Our target is a bacteriophage tail assembly protein, or possibly one domain of it. The site is a largely helical surface with adjoining loops, where hydrophobic side chains lie among lysines and glutamates.

Here is the target: MSRLLTKEEILRGTNKTEKVFIKELGGEIEIRPLNEEQWAEIEAKIGIDIDFDVVYDKDGKPDIEKTKQNFKMKLDVEQIQKIEFEKLLLACKYGMTMGIKEEELRKISPPGIVKKIANAVFKISEVSEDQLKELKMFRE

And here is our starting design, a 64-residue minibinder with three helices: RRRLSYASEFLPELARRYAEEAGGNPEGIQEAADRLFDEIEKYRDELSPEDIKRMVRRFLLFLP

Folding the sequences together gives this model.
Amino acid sequence: MSRLLTKEEILRGTNKTEKVFIKELGGEIEIRPLNEEQWAEIEAKIGIDIDFDVVYDKDGKPDIEKTKQNFKMKLDVEQIQKIEFEKLLLACKYGMTMGIKEEELRKISPPGIVKKIANAVFKISEVSEDQLKELKMFRE
Amino acid sequence: RRRLSYASEFLPELARRYAEEAGGNPEGIQEAADRLFDEIEKYRDELSPEDIKRMVRRFLLFLP
Repeated sequence: MSRLLTKEEILRGTNKTEKVFIKELGGEIEIRPLNEEQWAEIEAKIGIDIDFDVVYDKDGKPDIEKTKQNFKMKLDVEQIQKIEFEKLLLACKYGMTMGIKEEELRKISPPGIVKKIANAVFKISEVSEDQLKELKMFRE
Repeated sequence: RRRLSYASEFLPELARRYAEEAGGNPEGIQEAADRLFDEIEKYRDELSPEDIKRMVRRFLLFLP
């Protein structure tokens, strides 16, 4: 019988780091997955500059078509780019294992490196492989 | 009761994929939004309003 996990072991989780090669800088950085609180914080900040909400019909149920049209009207490439950058900075701050500050990330040249790092952080933070395999088996 | 629904766990990841495939122009972004909401409609009975918001925010997060 396997041993019971301690609280500390659970809170550490499967914090498996990965290395990301940054061609423009000629080296690697190390990243780790976001935890649930960090993920929620990043997602919550998306709503600051876009007042997106679900539209409801008379019965109190989501009206998907009206929600879609409302969302498409509010799309703005300039606003999306601003929102994206602030979220990318948080992802780098939380996901890079080195202690780097947002103001330092803003100064990285050439542009696009913050996005590359943040996207890698988001990708390793997705549903675990074990959970994905389990869900696929139930679908099949 | 520990249940993972396909919609609540996988559709946010699909939203990411659609956003990444949108390309950097307004028409591509609008088309990707259409695809996202087509999926939301298919699974509407499994999605709460919070799930829908989460998918949309994930989509926005990964736009090119």

All the structures and binding outcomes you will meet come from computation, and none has been measured. A script chooses the mutations, and we compare each mutant with the parent, meaning the best design so far.

## Mutant 1

Introduced into the binder, F37M and P49M give a predicted affinity that is severely compromised. In the parent, F37 on helix 2 lies against target T67, K68 and F71, while P49 on helix 3 meets target Y56. The mutant cannot be placed reliably, so we have no new contacts to read. Losing an aromatic ring beside target F71 may be costly, but either change could be responsible.

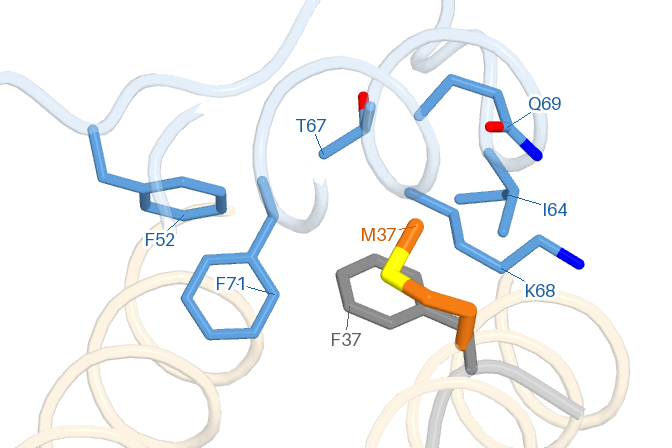
F37M near target T67, K68 and F71, with the mutant laid onto the parent's pose; in close-ups, old side chains are gray, new ones orange and target residues blue. Throughout, dashed lines are the polar contacts of just the one model drawn; the text goes by what most predictions agree on, which may be fewer bonds.

## Mutant 2

If the binder takes on I40K and R44I, its engagement with the target will likely be badly impaired. Both helix 2 residues originally touch target I64, and R44 also hydrogen-bonds to the backbone of target P62. No trustworthy complex emerges. Plausibly lysine's charge suits I64 poorly, and isoleucine's side chain cannot make that hydrogen bond.

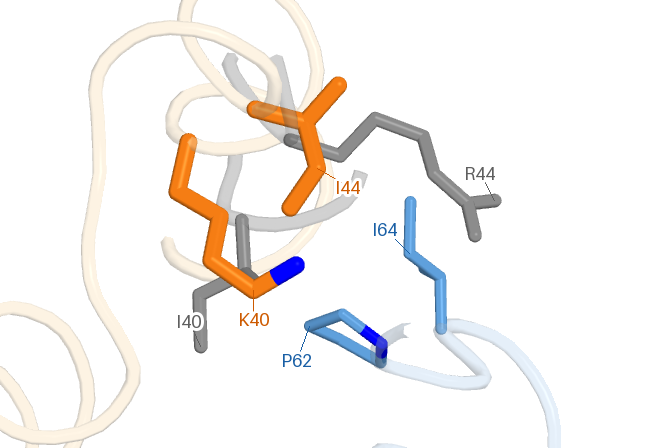
R44I and I40K beside target P62 and I64.

## Mutant 3

Our calculations indicate that Y6L and R16M are roughly neutral toward complex formation. On helix 1, position 6 lets go of target R139. Methionine at 16 gives up the salt bridge to target E126 but rests against it and target W39, while binder E20 pairs with target K123. These gains may offset the losses, and we keep the parent.

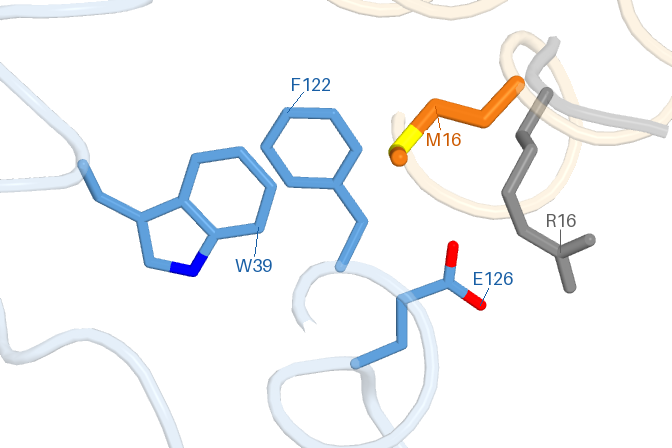
R16M among target W39, F122 and E126.

## Mutant 4

With F37W, R54Y and R57Y, predicted affinity falls sharply. On the parent's helix 3, R57 lies against target E43 and R54 only grazes it. The new binding mode is unresolved. Tryptophan may be too bulky beside target F71, though we have also removed positive charge near a glutamate.

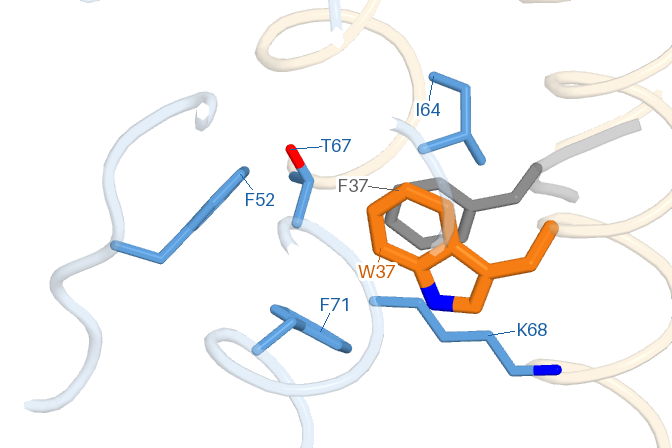
F37W beside target T67, K68 and F71.

## Mutant 5

If the binder takes on L4A, R54M and V56L, its engagement will likely be preserved. Loop position 4 and position 54 lose only glancing contacts, with target L135 and E43 respectively. On helix 3, leucine at 56 meets target F52 and F71 just as valine does, so these rings seem to accept a slightly larger hydrocarbon. The parent stays.

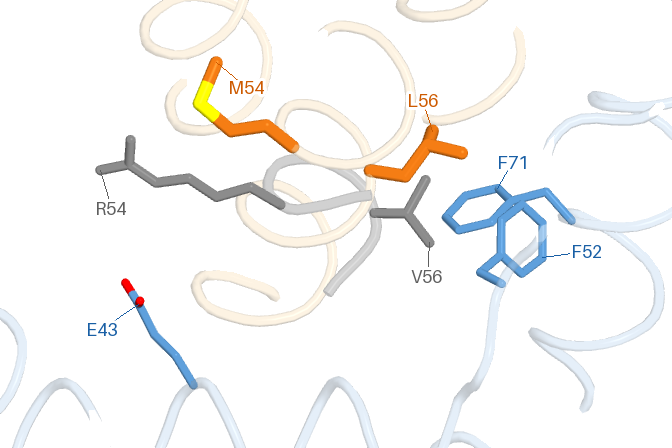
V56L and R54M with target E43, F52 and F71.

## Mutant 6

Our calculations indicate that L60W and L63Y disfavor complex formation. L60, on helix 3, nestles among target I46, I50, F71 and I80; tryptophan trades I80 for L75. In the binder's tail, position 63 also leaves target I80 and merely brushes K115. The larger rings may fit this hydrophobic patch less well.

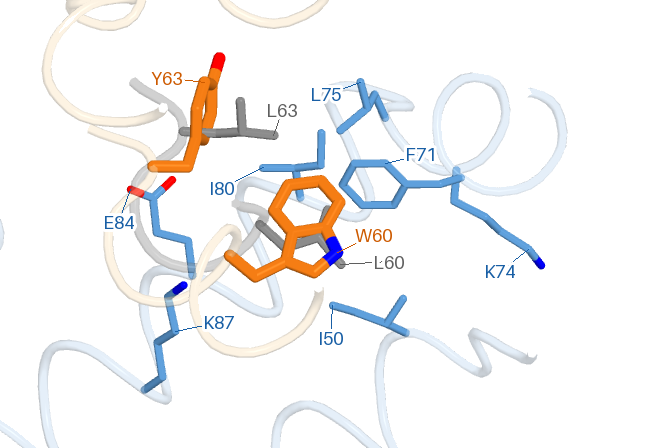
L60W and L63Y near target I50, F71, L75 and I80.

## Mutant 7

Introduced together, F37E and V56L severely compromise predicted affinity. We get no dependable structure, but remember that V56L was tolerated in mutant 5. That points to F37E, which would put a carboxylate where a ring lay against target F71.

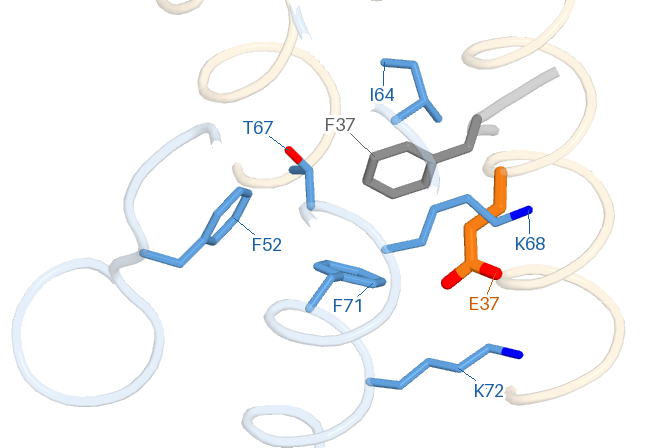
F37E near target T67, K68 and F71.

## Mutant 8

If the binder takes on F37Y and R57K, its engagement will likely be greatly impaired. Both look conservative: a hydroxyl added near target F71, and a positive charge retained near target E43. Yet the model finds no convincing placement. Replacing F37 is the common thread with mutants 1, 4 and 7, although R57K could contribute.

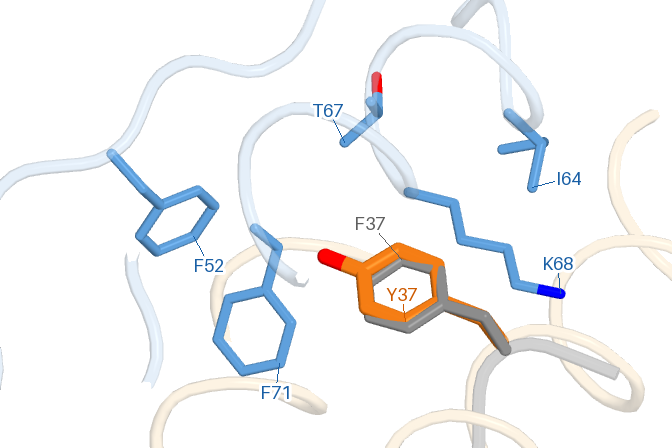
F37Y beside target T67, K68 and F71.

## Mutant 9

Our calculations indicate that Q30L and L60Y work against complex formation. On helix 2, leucine at 30 still touches target K72 but loses glutamine's hydrogen bond to its backbone. Tyrosine at 60 leaves target I46 and F71 and reaches L75. Again a ring seems a poor substitute for leucine, though the lost bond may matter too.

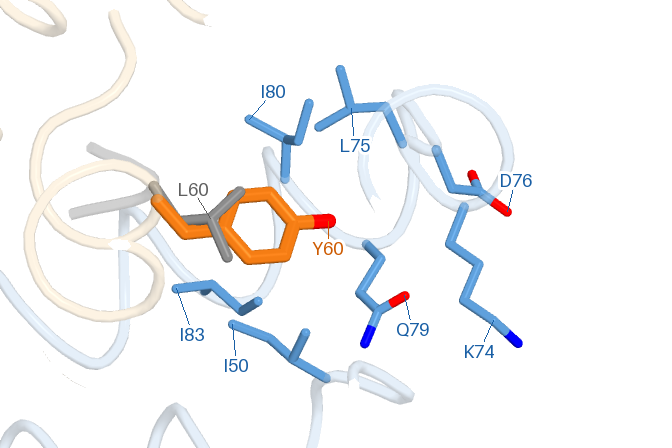
L60Y among target I50, L75 and I80.

## Mutant 10

With R16K, Q30N and P49A, predicted affinity is conserved. Lysine keeps the salt bridge to target E126, and alanine touches target V54 as well as Y56. The shorter asparagine loses the hydrogen bond to target K72, which suggests that bond is dispensable here. We carry none of these forward.

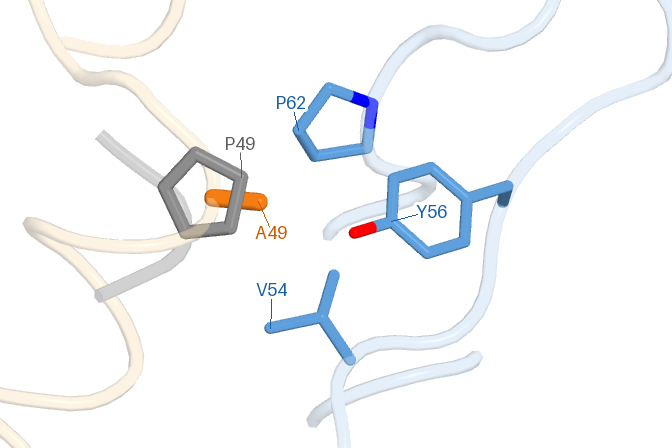
P49A near target V54, Y56 and P62.

## Mutant 11

If the binder takes on Y18F and P26L, its engagement will likely be enhanced. Position 18, on helix 1, makes no lasting contact with either side chain. Position 26, on helix 2, goes from no stable contact to meeting target L75, and the backbone of binder L63 gains a hydrogen bond to target K87. Leucine against leucine is an attractive explanation, although Y18F could act indirectly. This becomes our parent.

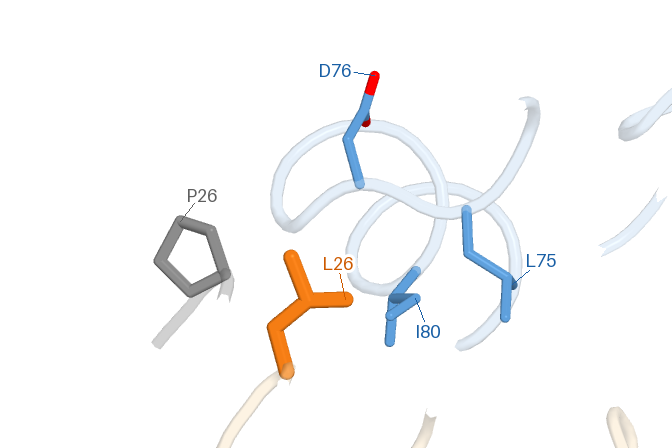
P26L beside target L75, D76 and I80.

## Mutant 12

Our calculations indicate that Q30N, R44K and L63T disfavor complex formation. Positions 30 and 44 still touch target K72 and I64, but lose their hydrogen bonds to the backbone of K72 and P62, respectively. Threonine at 63 keeps its backbone bond to target K87. Since Q30N was tolerated earlier, R44K is a suspect, but nothing isolates it.

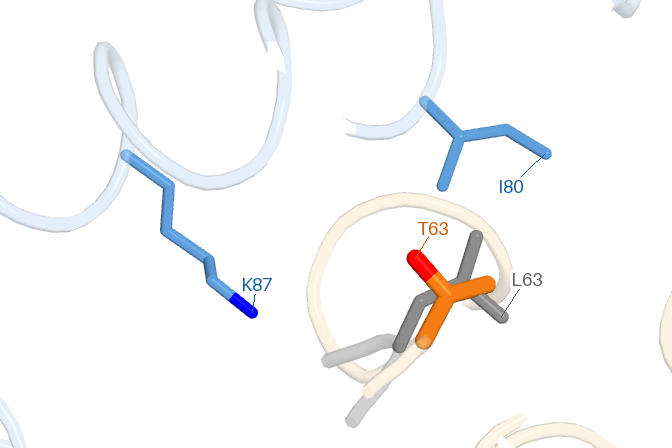
L63T near target I80 and K87.

## Mutant 13

Introduced into the binder, R54Y and L60K lower the predicted affinity. Tyrosine at 54 gains a hydrogen bond to target E126, but lysine at 60 leaves target I46 and I50, retaining only F71. The binder shifts, and its R16 loses the salt bridge to target E126. A charge probably sits badly among those isoleucines.

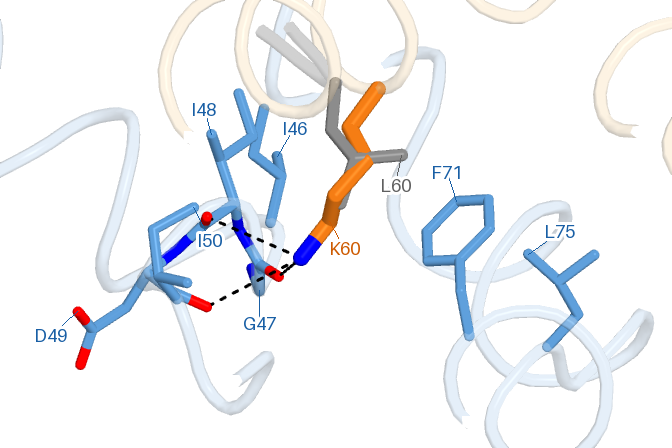
L60K near target I46, I50 and F71.

## Mutant 14

If the binder takes on L14V, L26Y and I29L, its engagement will likely be about the same. Position 14, on helix 1, still has no stable target partner. Tyrosine at 26 only skims target L75 and V77, while position 29, on helix 2, moves from target I80 to V77. This looks like an even exchange, and the parent stays.

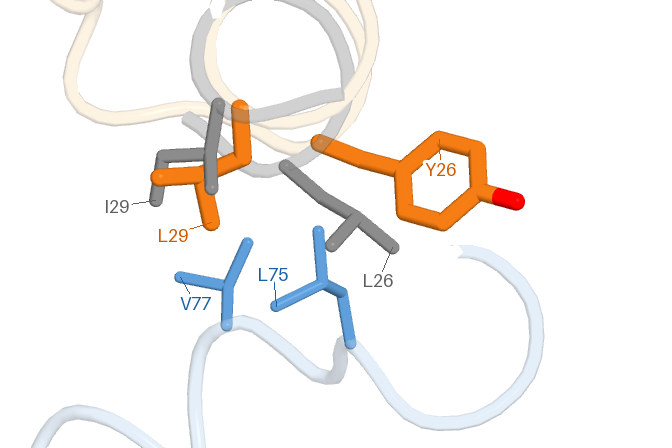
I29L and L26Y near target L75 and V77, with the parent laid onto the new pose.

## Mutant 15

Our calculations indicate that R16I and V56K strongly disfavor complex formation, and they leave the binder's position uncertain. Isoleucine cannot form a salt bridge with target E126, but mutant 3 managed without one at 16. The likelier culprit is lysine's charge where valine met target F52 and F71.

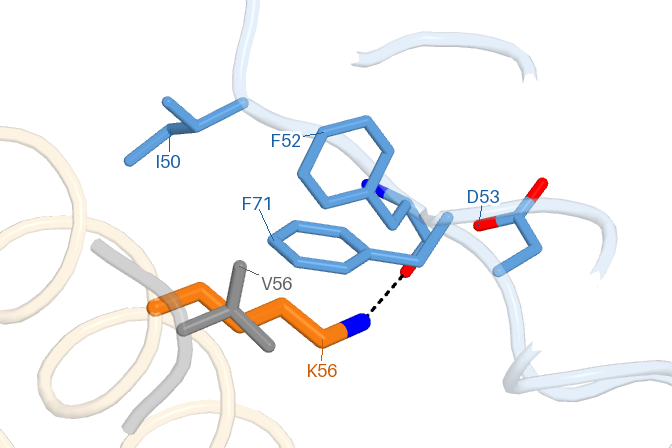
V56K near target I50, F52 and F71.

## Mutant 16

With F10R, R16K and L63T, predicted affinity is improved. Position 10, on helix 1, releases target L135, K136 and R139, while lysine at 16 keeps the salt bridge to target E126. Threonine's hydroxyl adds a hydrogen bond to target K87, and binder L26 now also reaches target D76 and I80. The extra bond may help, but L63T was in mutant 12 too, so we cannot credit it alone. All three mutations enter the parent.

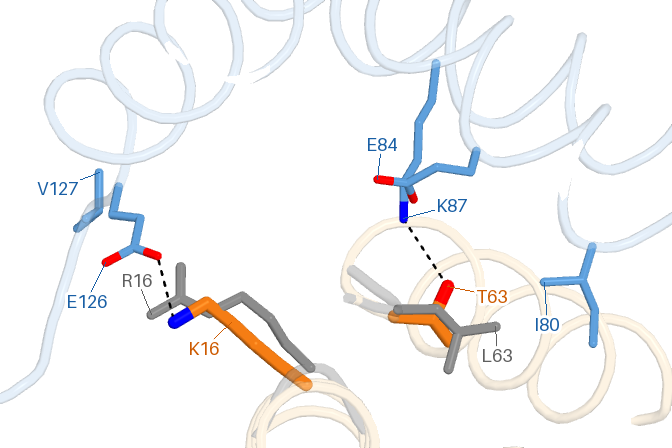
R16K and L63T with target K87 and E126.

## Mutant 17

If the binder takes on Q30T and V56R, its engagement will likely be severely impaired. No credible complex is found. Threonine may be too short to bond to target K72 as glutamine does, but asparagine lost that bond tolerably in mutant 10. Suspicion falls more on another charge against target F52 and F71.

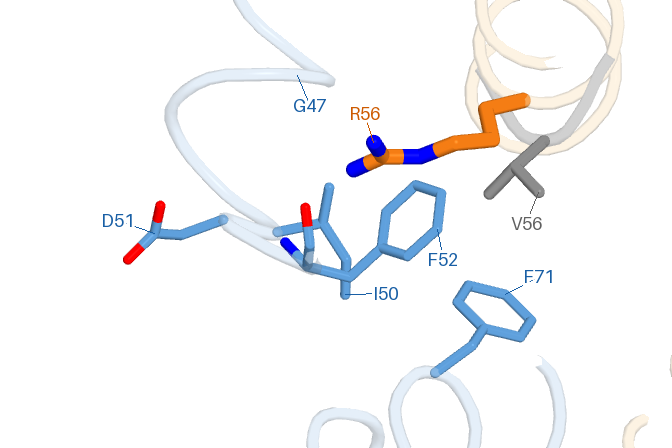
V56R near target F52 and F71, with the mutant laid onto the parent's pose.

## Mutant 18

Our calculations indicate that Q30A and L61Q weigh heavily against complex formation. Alanine loses the hydrogen bond and hardly reaches target K72. On helix 3, L61 touches target W39, I42, E43, I46 and K87, with a backbone bond to K87; glutamine retains only I46. A polar amide in this largely hydrophobic niche probably explains much of the loss.

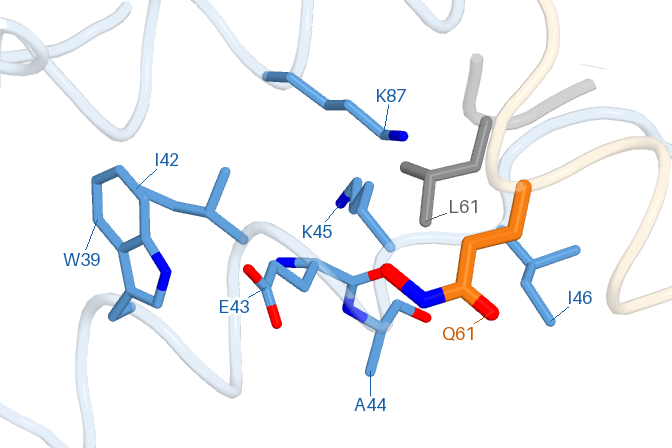
L61Q among target W39, I42, I46 and K87.

## Mutant 19

Introduced into the binder, E20R and E41D give a predicted affinity that is improved. On helix 1, E20 sits near the like charge of target E126, and arginine turns that into a salt bridge. On helix 2, aspartate at 41 touches target I64 as glutamate does. The charge reversal is the likelier cause, though untested alone. Notice that binder R44 loses its hydrogen bond to target P62, so that bond appears nonessential. We keep both mutations.

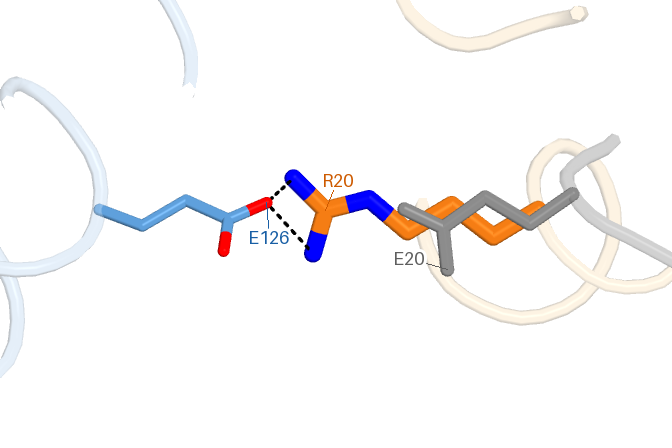
E20R beside target E126.

## What this target wants

Mutant 19 is our best design overall, predicted to bind far better than the start and with a confidently modelled interface. It carries F10R, R16K, Y18F, E20R, P26L, E41D and L63T.

Here is its sequence: RRRLSYASERLPELAKRFAREAGGNLEGIQEAADRLFDEIDKYRDELSPEDIKRMVRRFLLFTP

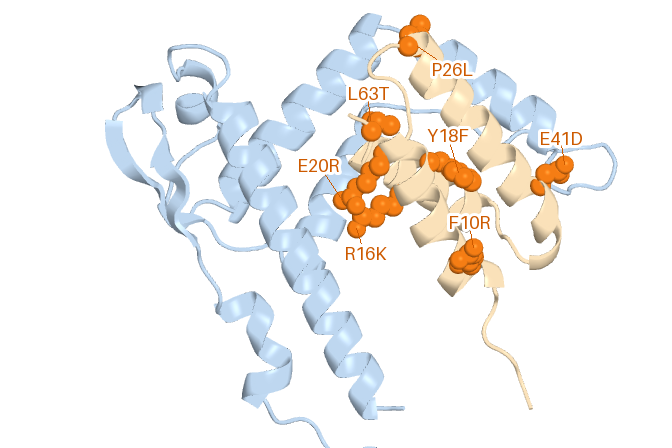
The whole final complex, with the target pale blue, the binder pale orange and side chains that differ from the start as orange spheres.

The predictions favor a hydrophobic center on binder helices 2 and 3: phenylalanine at 37 against target F71, valine or leucine at 56 against target F52 and F71, and leucines at 60 and 61 around target I46. They also favor leucine at 26 by target L75, and keeping I40 and R44 by target I64.

Around that center, they favor complementary polar groups. Binder K16 and R20 pair with target E129 and E126, binder D34 with target K68 and K72, and binder T63 hydrogen-bonds to target K87.

Remembering that these mutations always came in groups, the predictions argue against replacing F37, even with another aromatic, against positive charge at 56 or 60, large rings at 60 and a polar side chain at 61, and against leaving an acid facing target E126.